# Reading an antibody interface on a DUF397 protein

The starting design is an antibody Fv set against a DUF397 domain-containing protein from Microbispora, possibly just one domain of it.

Target: MAGRPTFSDATWRRACGGGNCVEVAFQDGRVGVRDGKQGDDSPVLAFTAEEWRAFLQEAKTGAFDPS

Starting design: VH: EVQLVESGGGLVQPGGSLRLSCAASGFTISDYAIHWVRQAPGKGLEWVGLIYADDGTTIYDPKFQDRATISADNSKNTAYLQMNSLRAEDTAVYYCAREFFLDLDYWGQGTLVTVSS VL: DIQMTQSPSSLSASVGDRVTITCRASRDIFGILNWYQQKPGKAPKVLIYYADMLEEGVPSRFSGSGSGTDYTLTISSLQPEDFATYYCLQMVDRLATFGQGTKVEIK

This is the structural model for those sequences.
């Protein structure tokens, strides 16, 4: 398949306050998103910077709040 | 309704220690990262470190790595900053702040630490 | 690890002036740059998040722009309450980094 970002040796940071939260990495012009609970074993979703910023904007408005 | 209140500042002698508290209300700290940021008089903002309160993971600016300890007590909804071996250069207002989606959206009022003989 | 260079360090301006403050990152920060305002004796307050998104309640004379390594905060018509110090912040790296600040003074 086409060359996907692999995020090998990427530095992952958490987007919230615990091990049960989304982790993000910024590498090779892309944003990787993974399950913080699984760490290195997690599947990785890859997004452009623009896609990721759009998601963050909606999340901050409360559009994705579970309650 | 979201609030952070720092306390524990005051006058400390060189070589001493400080333990600052960051009491949170209106949210549960174990769902967020809590950051500590300081500001010496007349100077800019300086990031000290953070804690992910759920599992206690901490990250520090290397400048503070050997003298600072950030911790949390989730039952009190409170984060803490301990600093040892204080010097005059550690005189600053110390803030805690909540991280929400890569932004420090709520800050406490700050607590002043003065390191002087 | 990411250095943030903010300029100018200070500026003097009159009410009504257009003010521009810049931040440059040592590497790409993917548009994840926030701007804070701080008045003497007060905690910082967020103005702009993710380069160009205005925080609720912040006047529309404030705007942000930029991408990659270069970012700008603009105040289109300076008001008396805007005399303050402004900071940019990146949180892309594990170590959060502030710019050194820009003091906007009345002249």

VH lies along the target strand carrying R13 and R14 and reaches the glycines G17 to G19. VL covers target F26 and the helix bearing R53, L56 and K60, which CDR-H3 also touches.

Binder residues are labelled VH or VL, and unlabelled residues are the target's. Numbering is sequential along each chain. All structures and outcomes here are computed, not measured. Each candidate is built on and compared with the reference, the best design so far.

## Candidate 1

Is VL D52Y + VL R94N a neutral change for predicted binding?

Result: Yes, neutral, so the reference stays. In CDR-L2, tyrosine replaces a salt bridge to R53 with packing there and a hydrogen bond to Q57, plausibly an even trade. In CDR-L3, asparagine rests on T11 as arginine did.

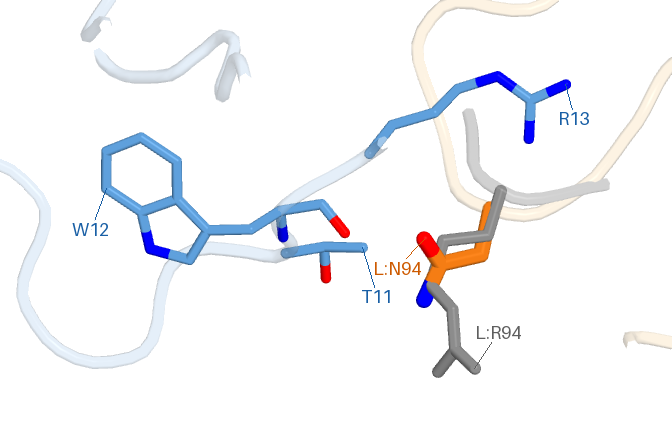
VL R94N near target T11, W12 and R13, with the old side chain gray, the new one orange and the target blue. Throughout, dashed lines are the polar contacts of just the one model drawn; the text follows the consensus of the predictions, so the two can differ.

## Candidate 2

Is the VL G31Y + VL Y49S variant predicted to bind more strongly than the reference, or more weakly?

Result: More strongly, and it becomes the reference. The CDR-L1 glycine only grazed R53, whereas tyrosine lies against both A49 and R53. The framework serine gives up most of the old tyrosine's contact with K60, and VH F101 gains a backbone hydrogen bond to A15. Covering more of the helix may explain the gain, though neither substitution is tested alone.

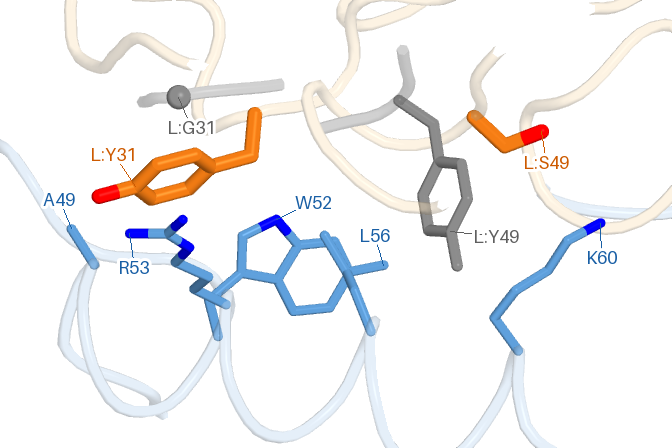
VL G31Y + VL Y49S beside target A49, W52, R53, L56 and K60.

## Candidate 3

Is VH A33M + VH D55I a predicted upgrade over the reference?

Result: No, it's a downgrade and is dropped. Methionine in CDR-H1 reaches C16, where alanine only brushed G17. Isoleucine in CDR-H2 cannot keep aspartate's salt bridge to R14, which may cost more than the new packing returns.

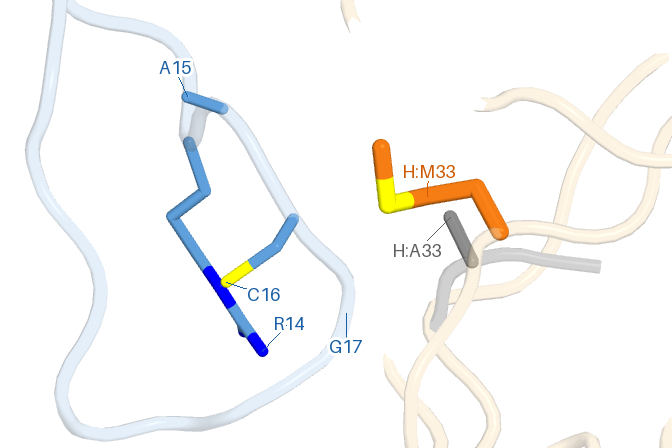
VH A33M beside target R14, A15, C16 and G17.

## Candidate 4

Is VL D52K + VL R94K an upgrade in the model?

Result: No, more of a sidegrade, and the reference holds. VL K52 lies against R53, putting like charges where a salt bridge was. VL K94 keeps the T11 contact but loses a hydrogen bond to the W12 backbone. Tolerance of a charge reversal suggests that the R53 bridge contributes little.

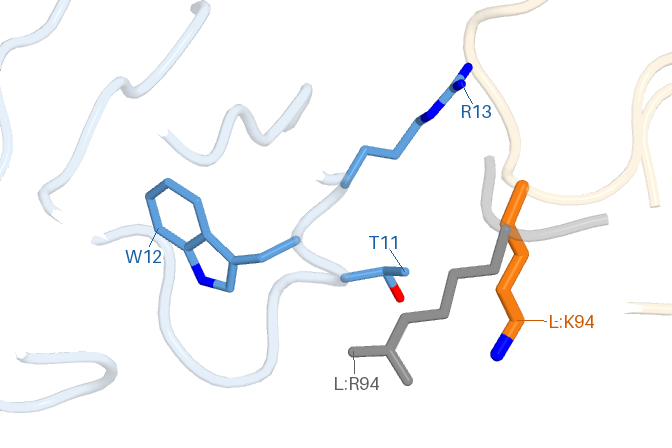
VL R94K near target T11, W12 and R13.

## Candidate 5

Claim: the VH D55Q + VL I32K variant and the reference have about equal predicted binding. True or false?

Result: False; the variant fares far worse and is discarded. It has no reliable placement on the target, so its contacts are unknown. Glutamine removes the charge that paired with R14, while lysine replaces a CDR-L1 isoleucine nestled against F26, W52 and L56. Burying a charge among those hydrophobic residues would probably be costly.

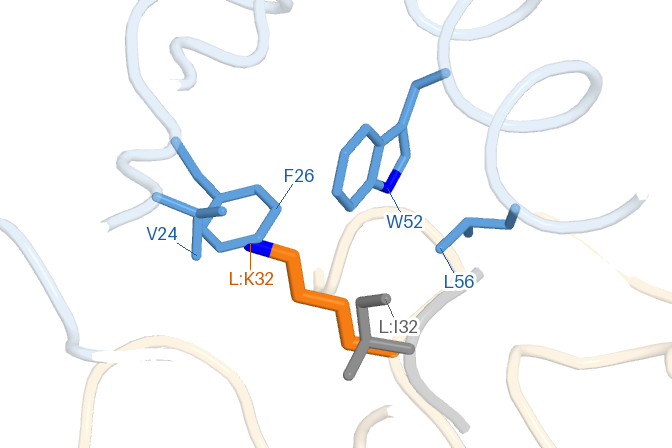
VL I32K, laid onto the earlier design's pose, with target V24, F26, W52 and L56.

## Candidate 6

Is predicted binding worse or better with VH D31S + VH L102E?

Result: Worse, so neither is kept. The CDR-H1 serine preserves a backbone hydrogen bond to G17. In CDR-H3, glutamate loses leucine's packing on R13 and sits loosely by V24, F26, W52 and L56. That nonpolar patch seems a poor home for a carboxylate.

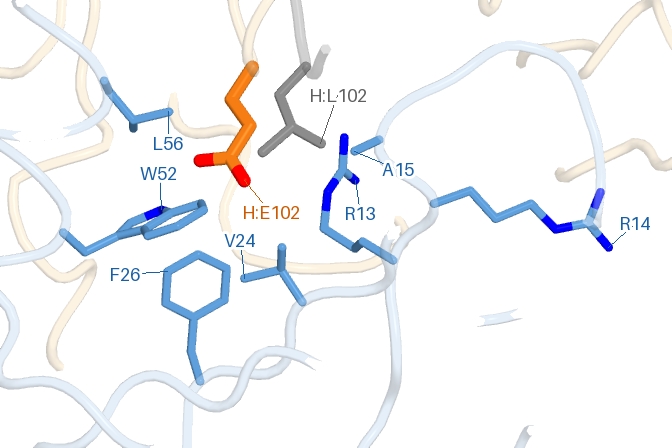
VH L102E among target R13, R14, A15, V24, F26, W52 and L56.

## Candidate 7

Is VL F30H + VL V92Y neutral as far as modelled binding goes?

Result: No, it's detrimental and is set aside. In CDR-L1, histidine keeps the F26 contact but loses phenylalanine's contacts with G29, V31 and W52. In CDR-L3, tyrosine only skims F26, where valine sat snugly. The larger ring may fit poorly there.

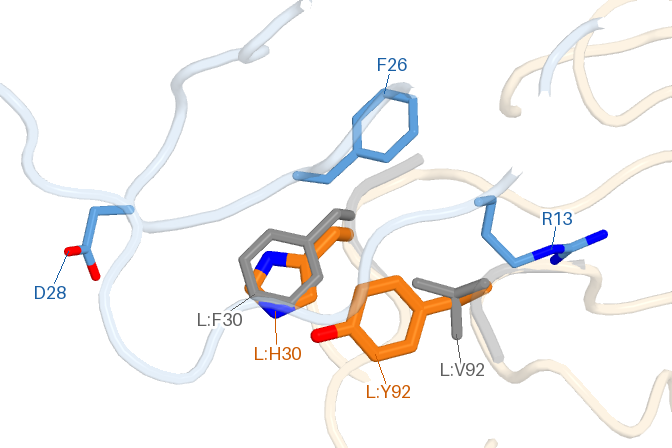
VL F30H + VL V92Y near target R13, F26 and D28, with the old binder laid onto the new pose.

## Candidate 8

Which better describes VH T57D + VL V92W in the prediction: a stronger binder than the reference, or a weaker one?

Result: A weaker one, and the reference stands. The CDR-H2 aspartate turns a faint R14 contact into a salt bridge, and tryptophan reaches V31 as well as F26. However, VL I32 loses F26 and VL R94 loses its bond to W12. The bulky ring may be crowding its neighbours.

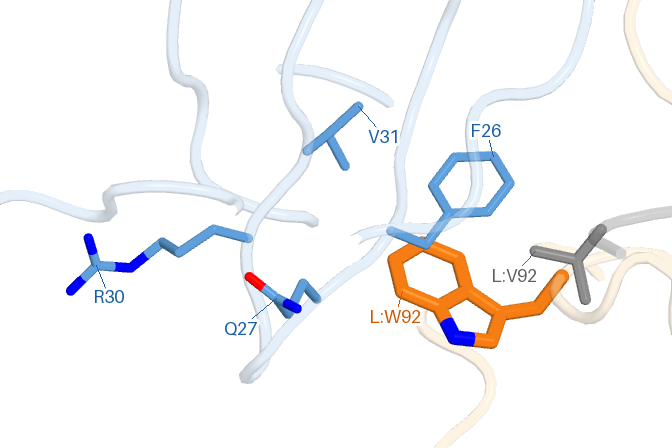
VL V92W beside target F26, Q27, R30 and V31.

## Candidate 9

Is VH Y32F + VH F101W + VL F30I an upgrade over the reference for predicted binding?

Result: No, it's a sideways move and is not adopted. VH F32 in CDR-H1 settles closer to G18. In CDR-H3, VH W101 trades F55 and L56 for C16, G17 and A59, and its backbone bond shifts from A15 to C16. VL I30 keeps F26 and adds A49 but loses G29, V31 and W52. These hydrophobic exchanges appear to balance.

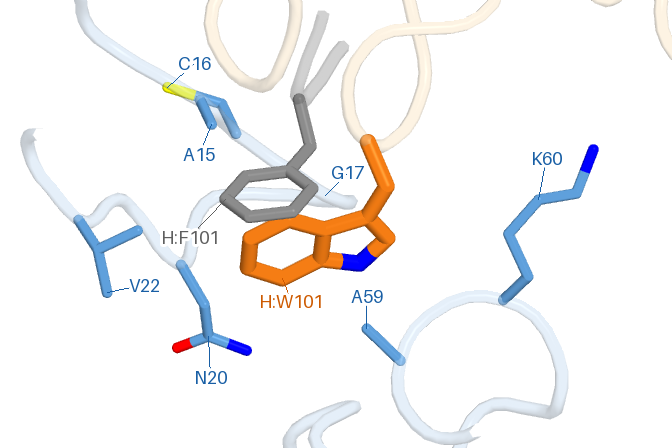
VH F101W with target A15, C16, G17, N20, V22, A59 and K60.

## Candidate 10

Is VH D55Y + VH F100Y a predicted upgrade?

Result: No, a downgrade, so it is dropped. VH Y55 only grazes R14, with no salt bridge. In CDR-H3, VH Y100 exchanges a faint touch on A15 for faint ones on K60 and D65. Every candidate so far that removes VH D55 has lost ground, suggesting that its charge matters, although each carries another substitution.

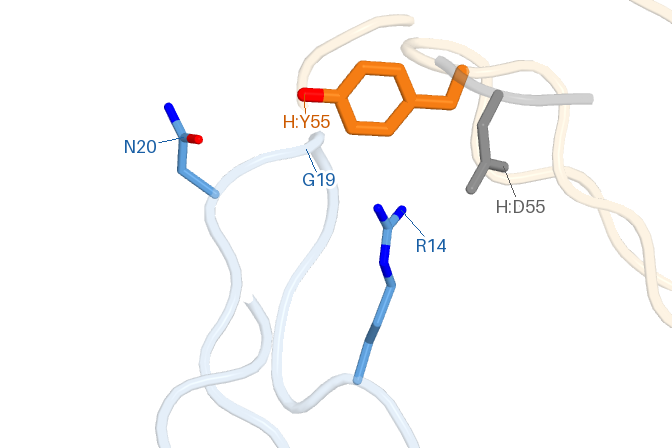
VH D55Y near target R14, G19 and N20.

## Candidate 11

Claim: the VH A33E + VL Y50Q variant and the reference bind about equally in the model. True or false?

Result: False; the variant binds worse in the model and is not kept. Glutamate approaches R14 without forming a salt bridge. In CDR-L2, glutamine holds L56 but loses K60, perhaps because it lacks tyrosine's broad face for the lysine chain to rest on.

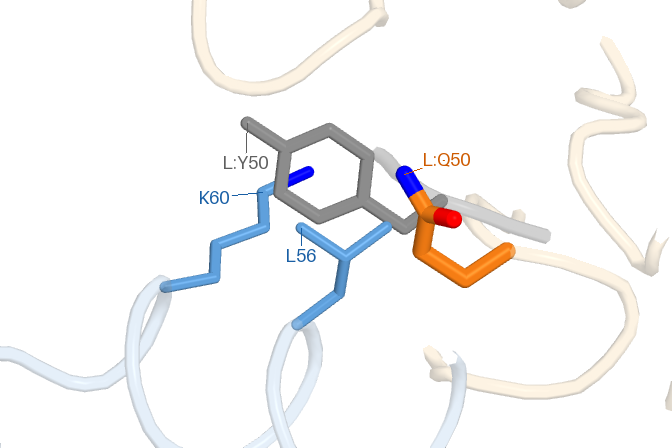
VL Y50Q beside target L56 and K60.

## Candidate 12

Is computed binding worse or better with VH S30T + VH D54Y?

Result: Neither; it is about unchanged, as is the reference. The CDR-H1 threonine stays at the fringe of G17 and G18, like serine. In CDR-H2, tyrosine surrenders the salt bridge that VH D54 makes to R14 in this reference, but lies against G18 and G19. Glycines leave backbone exposed for a flat ring, which may compensate.

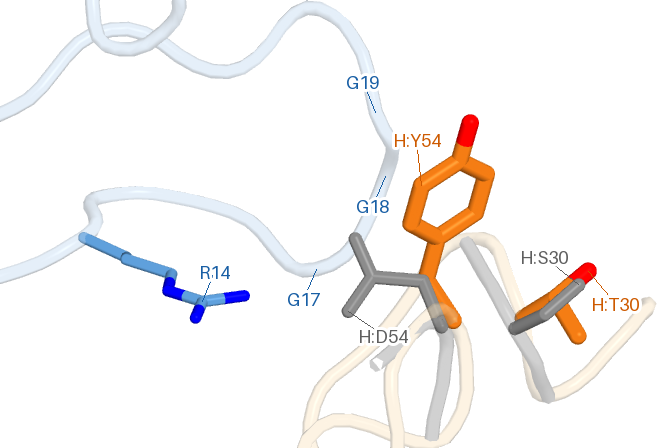
VH S30T + VH D54Y near target R14, G17, G18 and G19.

## Candidate 13

Is VH D54S + VH E99D a neutral change for predicted binding?

Result: No, it's detrimental and is discarded. Serine trades the R14 bridge for hydrogen bonds to the G17 and G19 backbone. In CDR-H3, aspartate keeps glutamate's charge but is shorter, and the salt bridge to R13 disappears. Since VH D54 has already proved replaceable, lost reach to R13 is the likelier cause.

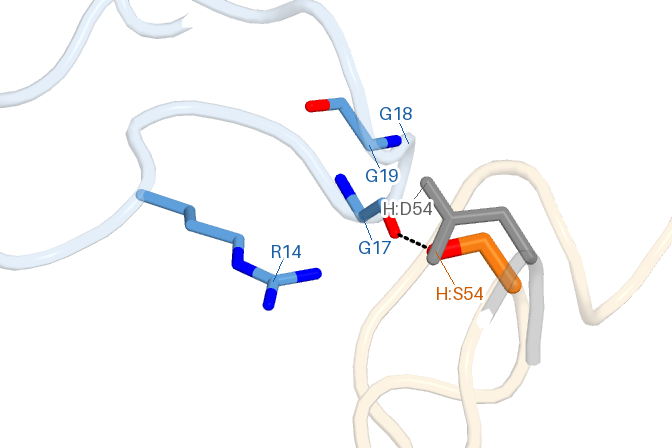
VH D54S near target R14, G17, G18 and G19.

## Candidate 14

Is the VH L102F + VL M53S variant expected to be a stronger binder than the reference, or a weaker one?

Result: A stronger one, and it becomes the reference. Phenylalanine keeps leucine's R13 contact and extends to A15, V24 and W52. The CDR-L2 serine retains K60 but gives up methionine's contact with Q57. The ring plausibly fills the nonpolar patch that glutamate suited poorly, though the pair shares the credit.

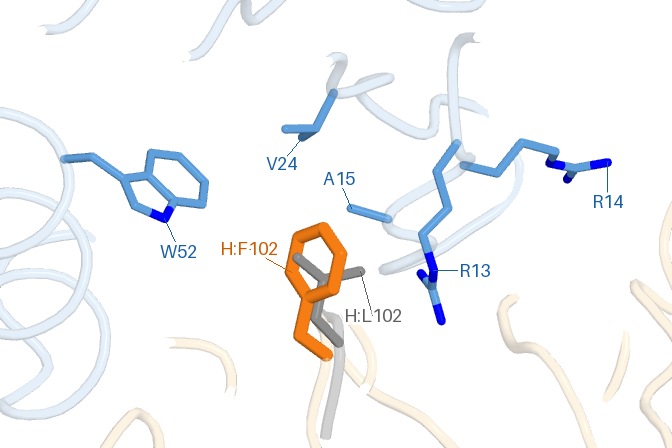
VH L102F among target R13, R14, A15, V24 and W52.

## Candidate 15

Is VH D103I + VL V92K + VL R94S a predicted upgrade over the reference?

Result: Yes, it's an upgrade, and all three carry forward. The CDR-H3 isoleucine gives up a salt bridge to K60 and makes no lasting contact. VL S94 lets go of T11 and W12. VL K92 keeps the F26 packing and hydrogen-bonds to R13 through its backbone, while VH Y52 gains a bond to the R14 backbone. A flexible lysine may fit where rings did not, but the contacts do not clearly explain the gain.

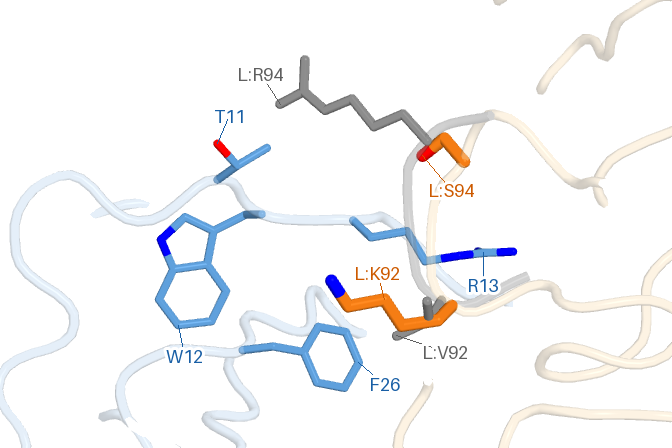
VL V92K + VL R94S near target T11, W12, R13 and F26.

## Candidate 16

Is VH Y32P + VH F100I + VL L54E an upgrade in the model?

Result: No, more of a sidegrade, so the reference stays. Proline loses tyrosine's packing on G17 and G18, while isoleucine rests on G17 as phenylalanine did. The CDR-L2 glutamate loses a backbone hydrogen bond to K60 and forms no salt bridge. These lost contacts appear to be dispensable.

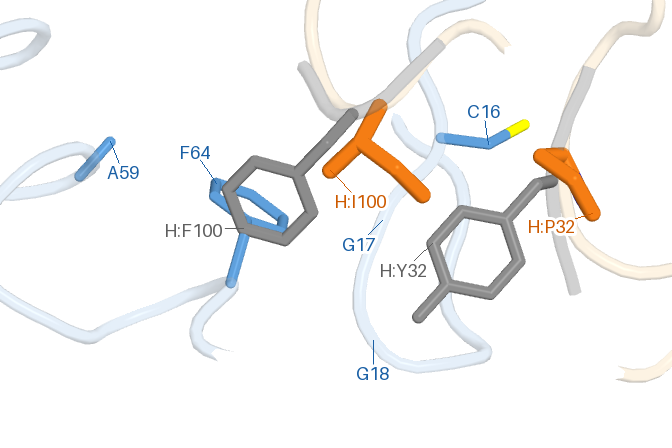
VH Y32P + VH F100I with target C16, G17, G18, A59 and F64.

## Candidate 17

Claim: the VH F100Y + VL Y50Q variant matches the reference in predicted binding. True or false?

Result: False; the variant does worse and is dropped. VH Y100 keeps the G17 contact, while VL Q50 again holds L56 and loses K60. VH Y52 also loses its bond to the R14 backbone. Both substitutions have appeared in weaker candidates before, so either could be responsible.

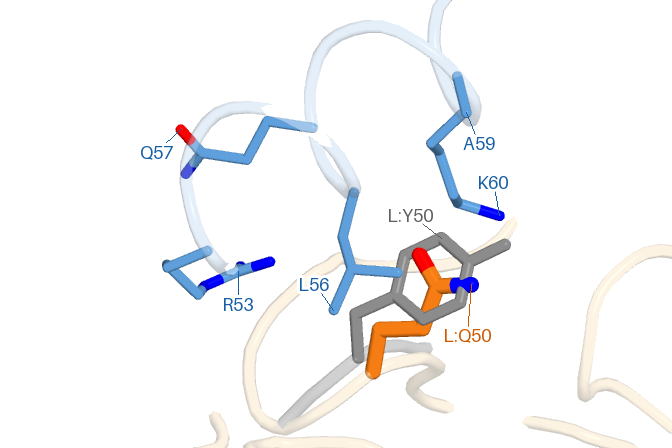
VL Y50Q beside target R53, L56, Q57, A59 and K60.

## The final design and what the target wants

The best design is candidate 15, with a confidently modelled interface and far better predicted binding than the start. It carries VH L102F + VH D103I and VL G31Y + VL Y49S + VL M53S + VL V92K + VL R94S.

Final design: VH: EVQLVESGGGLVQPGGSLRLSCAASGFTISDYAIHWVRQAPGKGLEWVGLIYADDGTTIYDPKFQDRATISADNSKNTAYLQMNSLRAEDTAVYYCAREFFFILDYWGQGTLVTVSS VL: DIQMTQSPSSLSASVGDRVTITCRASRDIFYILNWYQQKPGKAPKVLISYADSLEEGVPSRFSGSGSGTDYTLTISSLQPEDFATYYCLQMKDSLATFGQGTKVEIK

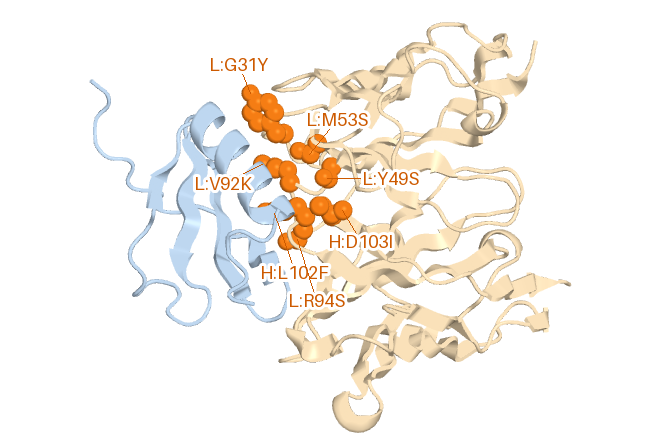
The final complex, with the target pale blue, the binder pale orange and side chains that differ from the start as orange spheres.

Because substitutions always come in groups, the lessons for single positions are inferences. The predictions favor hydrophobic side chains over target V24, F26, W52 and L56, supplied by VH F102, VL I32 and VL F30. Along the helix they favor aromatic faces, with VL Y31 on A49 and R53 and VL Y50 on L56 and K60. On the strand they favor acids that reach the arginines, VH E99 for R13 and VH D55 for R14, with a large aromatic at VH 101 lying along A15 to G17.

Other salt bridges look negotiable, including those from VL D52, VH D54 and VH D103, and VL 94 accepts several polar side chains. The predictions disfavor charges in the hydrophobic patch at VH 102 or VL 32, large rings at VL 92, larger residues at VH 33, and removing or shortening the acids at VH 55 and VH 99.